# Reshaping an antibody Fv against a bacterial YgiT-type zinc finger protein

The target was a bacterial YgiT-type zinc finger domain-containing protein, possibly just one domain of it: MKYGTCECGGKITEKRIRYVRRFRGELFEFENVPVGVCTECGERVFKGIVLEKLEKLIEKREYFKKEIIVPVVAYA

The starting antibody Fv was: VH: EVQLQQSGPELVQPGASVKISCKTSGYTFTDYHMHWVKQSHGKSLEWIGGINTRTGKTSYKQSFKDKATLTVDKSSSTAYMELNSLTSEDSAVYYCATSILQYWGQGTLVTVSA VL: DILLTQSPAILSVSPGERVSFSCRASQSIDDFLHWFQQRINGSPRLLIEYASQLQSGIPSRFSGSGSGTDFTLTINSVESEDIADYYCQQQDSLPATFGSGTKLEIK

Modelled complex:
Amino acid sequence: MKYGTCECGGKITEKRIRYVRRFRGELFEFENVPVGVCTECGERVFKGIVLEKLEKLIEKREYFKKEIIVPVVAYA
Amino acid sequence: EVQLQQSGPELVQPGASVKISCKTSGYTFTDYHMHWVKQSHGKSLEWIGGINTRTGKTSYKQSFKDKATLTVDKSSSTAYMELNSLTSEDSAVYYCATSILQYWGQGTLVTVSA
Amino acid sequence: DILLTQSPAILSVSPGERVSFSCRASQSIDDFLHWFQQRINGSPRLLIEYASQLQSGIPSRFSGSGSGTDFTLTINSVESEDIADYYCQQQDSLPATFGSGTKLEIK
Repeated sequence: MKYGTCECGGKITEKRIRYVRRFRGELFEFENVPVGVCTECGERVFKGIVLEKLEKLIEKREYFKKEIIVPVVAYA
Repeated sequence: EVQLQQSGPELVQPGASVKISCKTSGYTFTDYHMHWVKQSHGKSLEWIGGINTRTGKTSYKQSFKDKATLTVDKSSSTAYMELNSLTSEDSAVYYCATSILQYWGQGTLVTVSA
Repeated sequence: DILLTQSPAILSVSPGERVSFSCRASQSIDDFLHWFQQRINGSPRLLIEYASQLQSGIPSRFSGSGSGTDFTLTINSVESEDIADYYCQQQDSLPATFGSGTKLEIK
């Protein structure tokens, strides 16, 4: 994937990460997500096409790789 | 090590039913969905359906909705598929496989003979 | 249902040769395409997930490419243990569907 230059002026390189995000109140962990990471400041850049794919992936419930129980614990 | 151990081969008469078991070990059973796949005589693979092993919710390919019934027994970490009203067209090898089909059972041969 | 067309039906190659398997989808499936190997009397074995991601434990001679409708599985140096049937499978839409397979033979 092609990434531009970071706002800080650094070069952005692609990494594959484990990405945790909430969609409509439901928590998801995505494996092997391509993200641009600035070599200078560490800022992460997600391409629009990647974010669109994440939204498609959460709709394919029969194909979820793994589903686990995550406890919700109140501090107060 | 993940293992999916299926029940042995079945030789049955037309009109009978068969229940195939898929006993799992080496992972948390309820963390993964279970899918079932049919393979007729050296031919392509056909997805039958899947079951959410935690909730029991099923989905089926339309052509199998009245043929197959998927269930689980959480206490024994075992998934089941029952095939009813068997005909010669149901003769095949049947596989269980996890979630995105990353782990497979060894297959169960079902032969329907007159 | 999404149709997956695999070609050719049979590939016959010598040991050490590079071989490519073709899979074409009847509509765009992005990269929701997986590749499986099935040796004689064996269960299917996942090789490649999401078009290009090699499964753990699969030799690096295997690779996958493509997106949309056209996908390729490649073995860069065929070994005798690679004799098998190879299937593509889509998980973009229910029902999941498989290609008809390509048989690899070693001459």

Residues are numbered sequentially along each chain, not by an antibody scheme. All structures and binding outcomes here were predictions from modeled interfaces, not measurements.

The site ran from the target's helical Lys53, Lys56 and Leu57, through Lys60, Arg61, Glu62 and Tyr63, into a loop spanning Phe64 to Ile69. Target Asn32 lay on a nearby strand. The light chain mainly covered the stretch from Lys53 to Tyr63, and the heavy chain that from Glu62 to Ile69. Each variant was built from and compared with the parent, the best design up to that point.

## Light-chain Asp31→Tyr and Asp92→Ser

When light-chain Asp31→Tyr and Asp92→Ser were introduced, predicted affinity held about steady, and the parent was kept. The aspartates had formed salt bridges with target Lys53 and Lys60, respectively. Tyr31 only grazed Lys53, while Ser92 kept a backbone hydrogen bond to Lys60. Light-chain Asp30 also lost its bridge to target Lys56. These charge pairs may have been worth little, or new packing of heavy-chain Ile100 on target Tyr63 may have compensated.

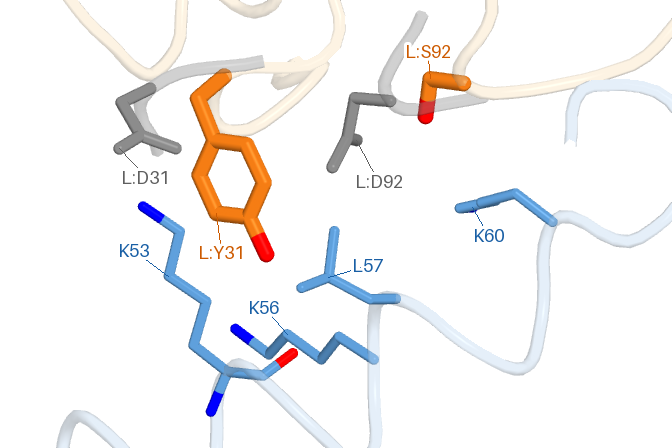
Light-chain Asp31→Tyr and Asp92→Ser with target Lys53, Lys56, Leu57 and Lys60, showing old side chains in gray, new ones in orange and target residues in blue. The close-ups each come from a single predicted structure, whose polar contacts are dashed; a bond that most other predictions lack is treated as absent in the text.

## Light-chain Tyr50→Trp

Predicted binding strength for light-chain Tyr50→Trp seemed lower than for the parent, which was kept. This CDR-L2 tyrosine had just brushed target Lys53 and Leu57. The variant could not be placed reliably, so poor room for the larger ring was only a guess.

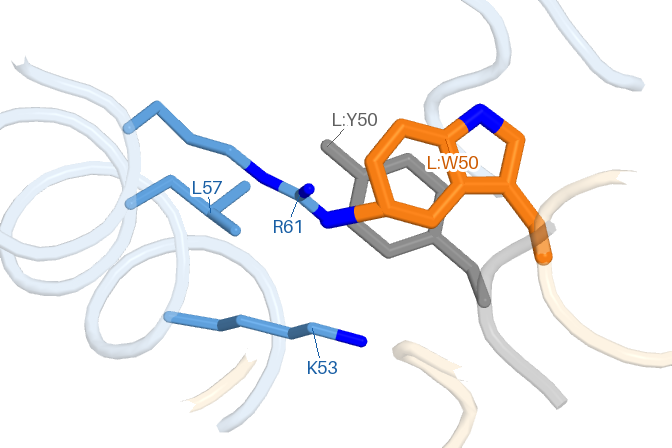
Light-chain Tyr50→Trp with target Lys53, Leu57 and Arg61.

## Light-chain Asp31→Gln, Gln91→Met and Leu94→Lys

Light-chain Asp31→Gln, Gln91→Met and Leu94→Lys probably left the modeled binding about as tight, and were not retained. Met91 packed on target Tyr63 as glutamine had, but Lys94 largely gave up leucine's packing on target Glu62 and Tyr63. Heavy-chain His35 and Ser99 also lost hydrogen bonds to the target backbone. Gln31 made no lasting contact, yet light-chain Asp30 took over the salt bridge to target Lys53, perhaps cushioning the losses.

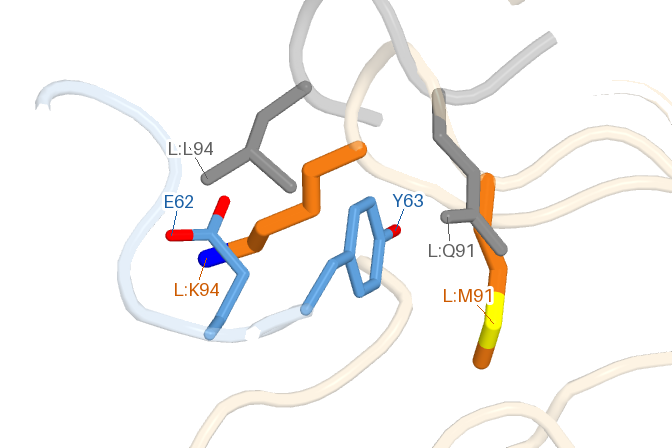
Light-chain Gln91→Met and Leu94→Lys with target Glu62 and Tyr63.

## Heavy-chain His33→Tyr

According to the structural model, heavy-chain His33→Tyr greatly decreased binding, and it was dropped. This CDR-H1 histidine had packed on target Glu62 and Glu67 and hydrogen-bonded to Glu67. No dependable pose emerged, but tyrosine's distant hydroxyl may have been a poor substitute for a ring nitrogen.

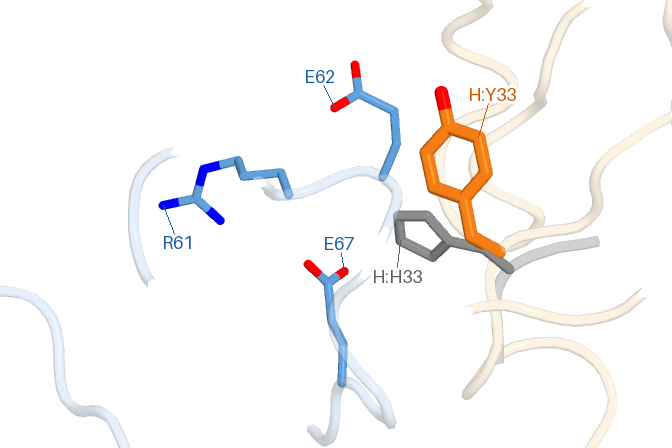
Heavy-chain His33→Tyr with target Arg61, Glu62 and Glu67.

## Heavy-chain His33→Trp and light-chain Gln91→Ile

Per the model, heavy-chain His33→Trp with light-chain Gln91→Ile probably enhanced recognition, and this variant became the parent. Trp33 kept the hydrogen bond to target Glu67 and the packing on Glu62, and added packing and a hydrogen bond to the backbone at Arg61. Nearby, heavy-chain Asn52 and Ser59 gained hydrogen bonds to target Glu67 and Glu62, respectively. Ile91 offered target Tyr63 a nonpolar surface in place of an amide.

Neither mutation could be credited alone. Still, size was unlikely to have been tyrosine's problem at heavy-chain position 33: tryptophan is larger, but shares histidine's ring NH donor.

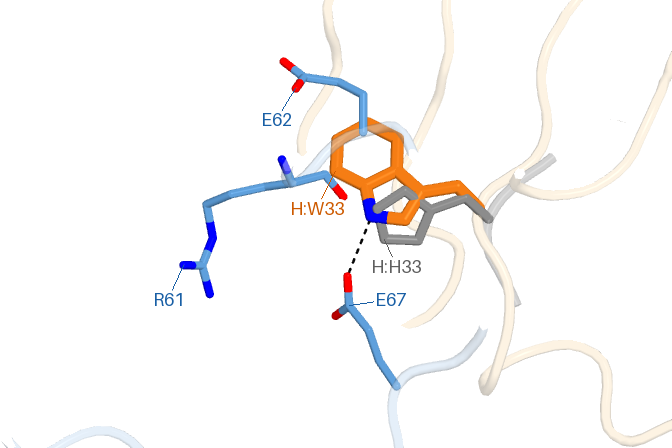
Heavy-chain His33→Trp with target Arg61, Glu62 and Glu67.

## Heavy-chain Ile100→Leu and Gln102→Met, light-chain Ala96→Met

When heavy-chain Ile100→Leu and Gln102→Met were combined with light-chain Ala96→Met, predicted affinity rose, and all three were carried forward. In CDR-H3, Leu100 kept the packing on target Tyr63 and Lys65, and Met102 stayed marginal to Lys65. In CDR-L3, Met96 packed on Tyr63 with a longer side chain than alanine's. It and light-chain Ser93 gained backbone hydrogen bonds to Tyr63, and light-chain Leu94 gained packing on Tyr63 and Lys60. A snugger enclosure of the target tyrosine plausibly outweighed small losses elsewhere, though no mutation was isolated.

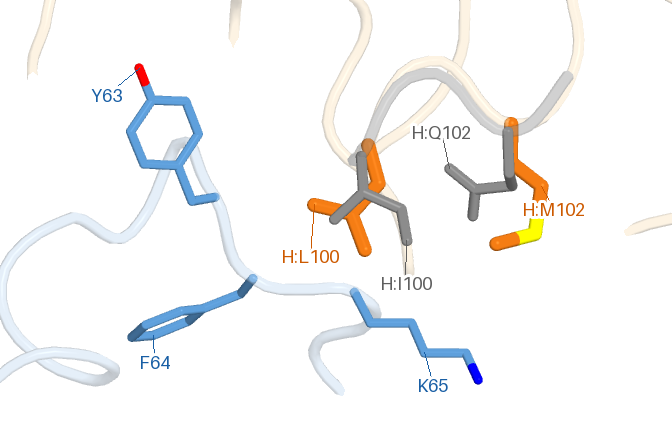
Heavy-chain Ile100→Leu and Gln102→Met with target Tyr63, Phe64 and Lys65.

## Light-chain Met96→Trp

Predicted binding strength for light-chain Met96→Trp seemed far below the parent's, so methionine stayed. The variant had no trustworthy pose. A broad, rigid ring may have crowded the space where flexible methionine had fitted against target Tyr63.

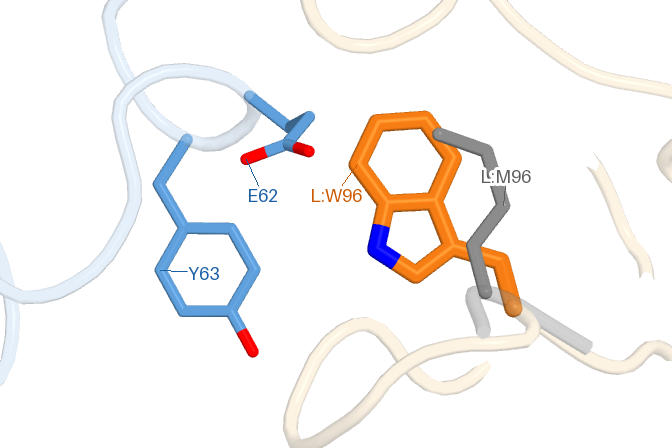
Light-chain Met96→Trp with target Glu62 and Tyr63.

## Heavy-chain Arg54→Phe and light-chain Gln53→Met

Heavy-chain Arg54→Phe with light-chain Gln53→Met probably left the modeled binding much weaker, and both were discarded. Arg54, in CDR-H2, had hydrogen-bonded to the backbone of target Glu67 and packed on Ile69, while Gln53 only skimmed target Asn32. Phenylalanine's side chain cannot donate that bond, making it the likelier cause, but the pose was too uncertain to tell.

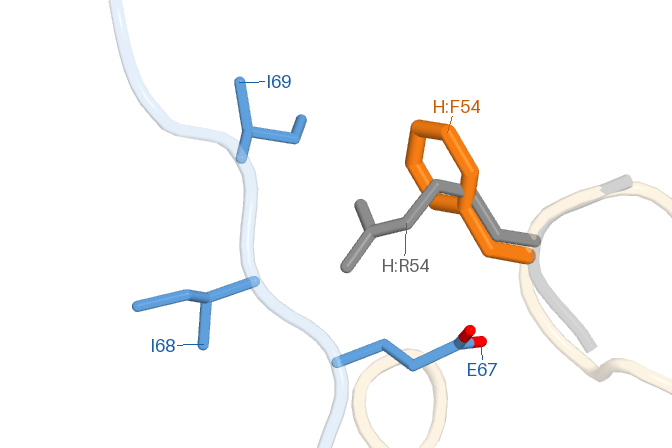
Heavy-chain Arg54→Phe with target Glu67, Ile68 and Ile69.

## Heavy-chain Tyr32→Leu and Asn52→Glu, light-chain Asp30→Glu

According to the structural model, heavy-chain Tyr32→Leu and Asn52→Glu with light-chain Asp30→Glu sharply decreased binding, and the parent stood. Tyr32 had packed on target Lys65 and Lys66, Asn52 had hydrogen-bonded to Glu67, and Asp30 had paired with Lys56. Glu52 could have repelled target Glu67, and leucine lacks tyrosine's flat face for the lysines. Without a reliable pose, the causes could not be separated.

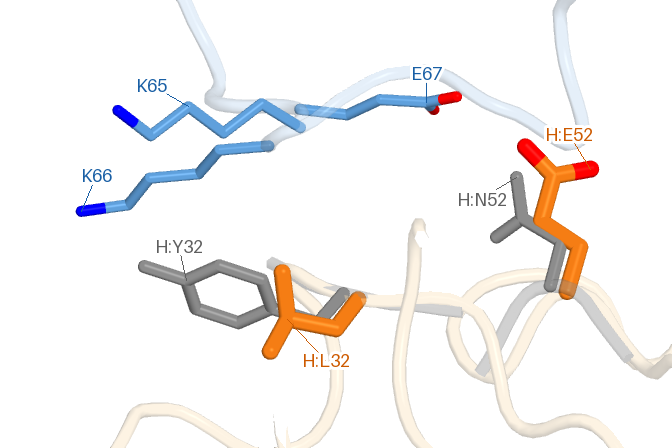
Heavy-chain Tyr32→Leu and Asn52→Glu with target Lys65, Lys66 and Glu67.

## Light-chain Pro95→Glu

Per the model, light-chain Pro95→Glu probably impaired recognition, and proline was kept. Either residue made only glancing contact with target Tyr63. However, neighboring Leu94 lost its packing on Tyr63, and heavy-chain Trp33 lost its hydrogen bond to target Glu67. Proline may have acted indirectly, by holding CDR-L3 in shape.

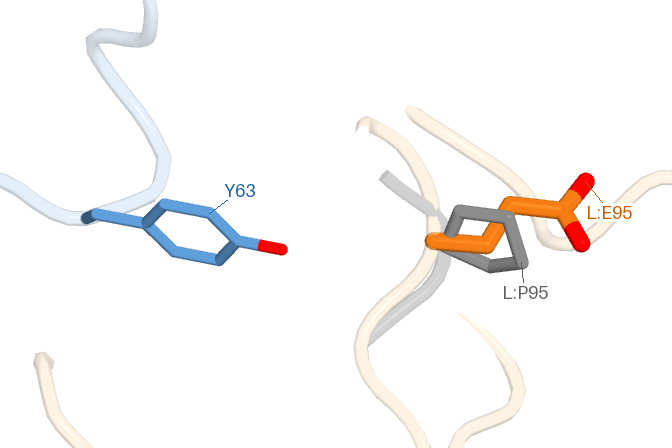
Light-chain Pro95→Glu with target Tyr63.

## Light-chain Asp92→Leu

When light-chain Asp92→Leu was introduced, predicted affinity rose, and the variant became the parent. The aspartate, by then paired with target Lys56, gave way to a leucine lying loosely near target Lys56, Lys60 and Tyr63. Light-chain Tyr50 gained packing on target Leu57, while heavy-chain Trp33 lost its bond to the Arg61 backbone. These contacts did not clearly explain the gain. Possibly the salt bridge had not repaid the cost of stripping water from the aspartate.

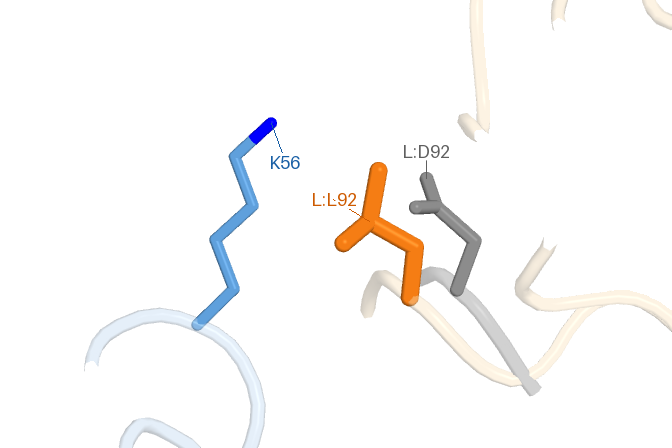
Light-chain Asp92→Leu with target Lys56.

## Heavy-chain Gly56→Asp and light-chain Ser93→Lys

Predicted binding strength for heavy-chain Gly56→Asp with light-chain Ser93→Lys seemed level with the parent's, so neither was retained. Heavy-chain position 56 had no persistent target contact before or after. Lys93 kept serine's hydrogen bond to target Tyr63, which used the binder's backbone and so probably tolerated a different side chain.

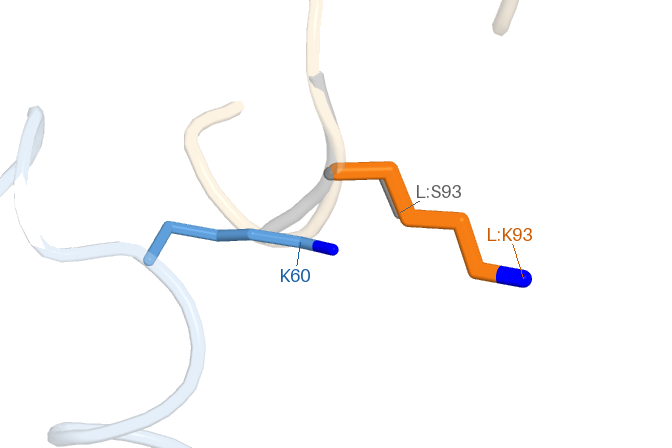
Light-chain Ser93→Lys with target Lys60.

## Heavy-chain Gly56→Val, light-chain Gln53→Asn and Met96→Phe

Heavy-chain Gly56→Val with light-chain Gln53→Asn and Met96→Phe probably left the modeled binding far looser, and the parent remained. Val56 stayed clear of the target, and Asn53, like glutamine, just grazed target Asn32. Phe96 packed on target Glu62 as well as Tyr63, but light-chain Leu94 lost its packing on both. The ring may have displaced its neighbor, consistent with the tryptophan result, although the other mutations could have contributed.

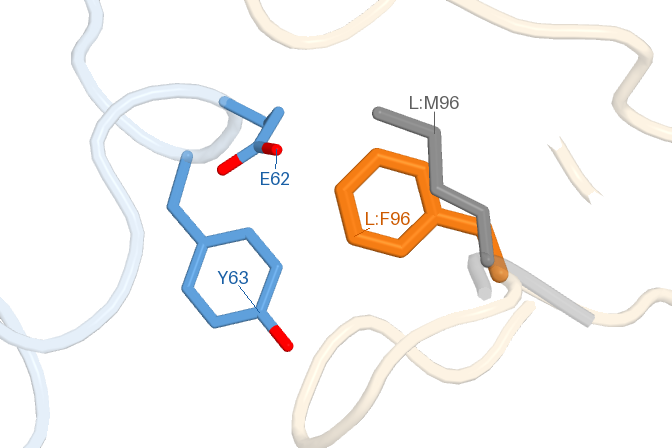
Light-chain Met96→Phe with target Glu62 and Tyr63.

## Light-chain Gln55→Leu

According to the structural model, light-chain Gln55→Leu left binding essentially unaffected, and it was not carried forward. Neither side chain at this CDR-L2 position held a contact with the target, so the added hydrophobicity presumably had nothing there to act on.

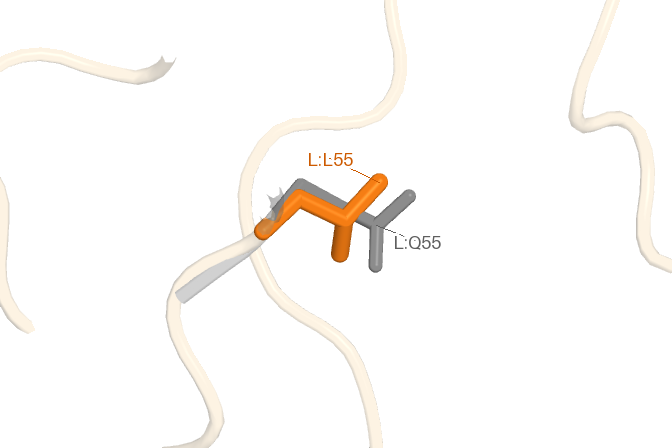
Light-chain Gln55→Leu, with no target residue near enough to be drawn.

## Light-chain Phe32→Trp and Gln90→Lys

Per the model, light-chain Phe32→Trp with Gln90→Lys probably impaired recognition severely, and both were dropped. Trp32 packed on target Lys53, Lys56 and Leu57 as phenylalanine had, and position 90 stayed peripheral to target Tyr63. Light-chain Tyr50 lost its packing on Leu57, which hardly explained so large a fall. Extra bulk against the helix or a poorly accommodated charge were both possible.

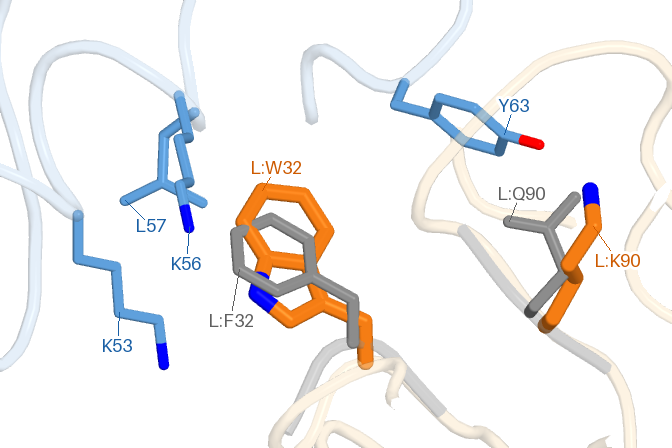
Light-chain Phe32→Trp and Gln90→Lys with target Lys53, Lys56, Leu57 and Tyr63.

## Light-chain Ile91→Phe, Leu92→Asp and Met96→Phe

When light-chain Ile91→Phe, Leu92→Asp and Met96→Phe were introduced, predicted affinity fell steeply, and the parent was kept. Both phenylalanines packed on target Tyr63, as their predecessors had. Asp92 restored the salt bridge to target Lys56, while light-chain Tyr50 lost its packing on Leu57. Undoing the favorable leucine probably cost something, and the rings may have crowded Tyr63.

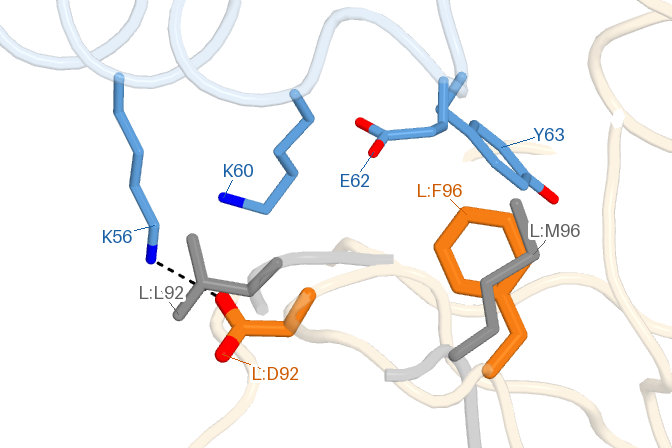
Light-chain Leu92→Asp and Met96→Phe with target Lys56, Lys60, Glu62 and Tyr63.

## Heavy-chain Arg54→Asp and light-chain Ser93→Asn

Predicted binding strength for heavy-chain Arg54→Asp with light-chain Ser93→Asn seemed far lower than for the parent, which was kept. No reliable pose was found. Ser93 had bonded to target Tyr63 through its backbone and had tolerated lysine, so suspicion fell on Asp54. Like phenylalanine, it lacks arginine's donors for the target Glu67 backbone, and it could also have repelled that glutamate.

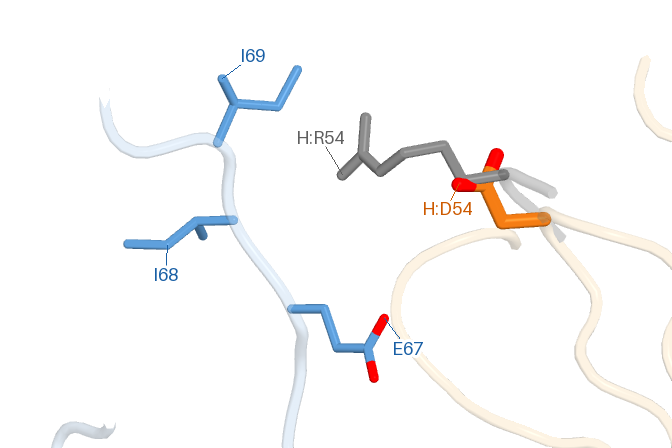
Heavy-chain Arg54→Asp with target Glu67, Ile68 and Ile69.

## The final design

The best design was the light-chain Asp92→Leu variant: VH: EVQLQQSGPELVQPGASVKISCKTSGYTFTDYWMHWVKQSHGKSLEWIGGINTRTGKTSYKQSFKDKATLTVDKSSSTAYMELNSLTSEDSAVYYCATSLLMYWGQGTLVTVSA VL: DILLTQSPAILSVSPGERVSFSCRASQSIDDFLHWFQQRINGSPRLLIEYASQLQSGIPSRFSGSGSGTDFTLTINSVESEDIADYYCQQILSLPMTFGSGTKLEIK

It also carried heavy-chain His33→Trp, Ile100→Leu and Gln102→Met, and light-chain Gln91→Ile and Ala96→Met. Its predicted binding was far better than the starting design's, with moderate confidence in the modeled interface.

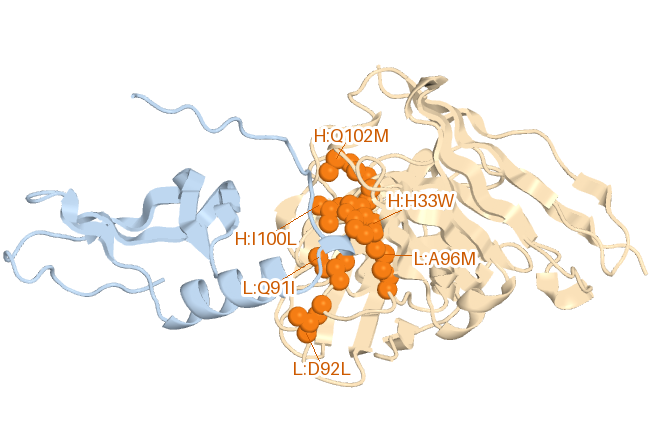
The whole final complex, with the target in pale blue, the binder in pale orange and side chains that differ from the start as orange spheres.

## What this target wants from a binder

Around target Tyr63, the predictions favored aliphatic side chains: light-chain Ile91, Leu94 and Met96 and heavy-chain Leu100, with light-chain Pro95 probably shaping CDR-L3. Every variant with an aromatic ring at light-chain position 96 was predicted to bind far worse.

At target Glu62 and Glu67, they favored hydrogen-bond donors: a ring NH at heavy-chain position 33, as in tryptophan, supported by heavy-chain His35, Asn52, Ser59 and Arg54. Tyrosine at position 33 was disfavored, as were variants that removed Arg54 or put an acid at 52, though those carried other mutations too.

Along the target's lysine-rich surface, the best model kept light-chain Phe32 and Tyr50 against Lys53 and Leu57, and heavy-chain Tyr32 against Lys65 and Lys66. Enlarging those light-chain rings was disfavored, for Phe32 only in a combined variant. Salt bridges appeared less important than the target's charge suggested: light-chain Asp30 and Asp31 remained, but Asp31 seemed replaceable, and the predictions preferred leucine to aspartate at light-chain position 92.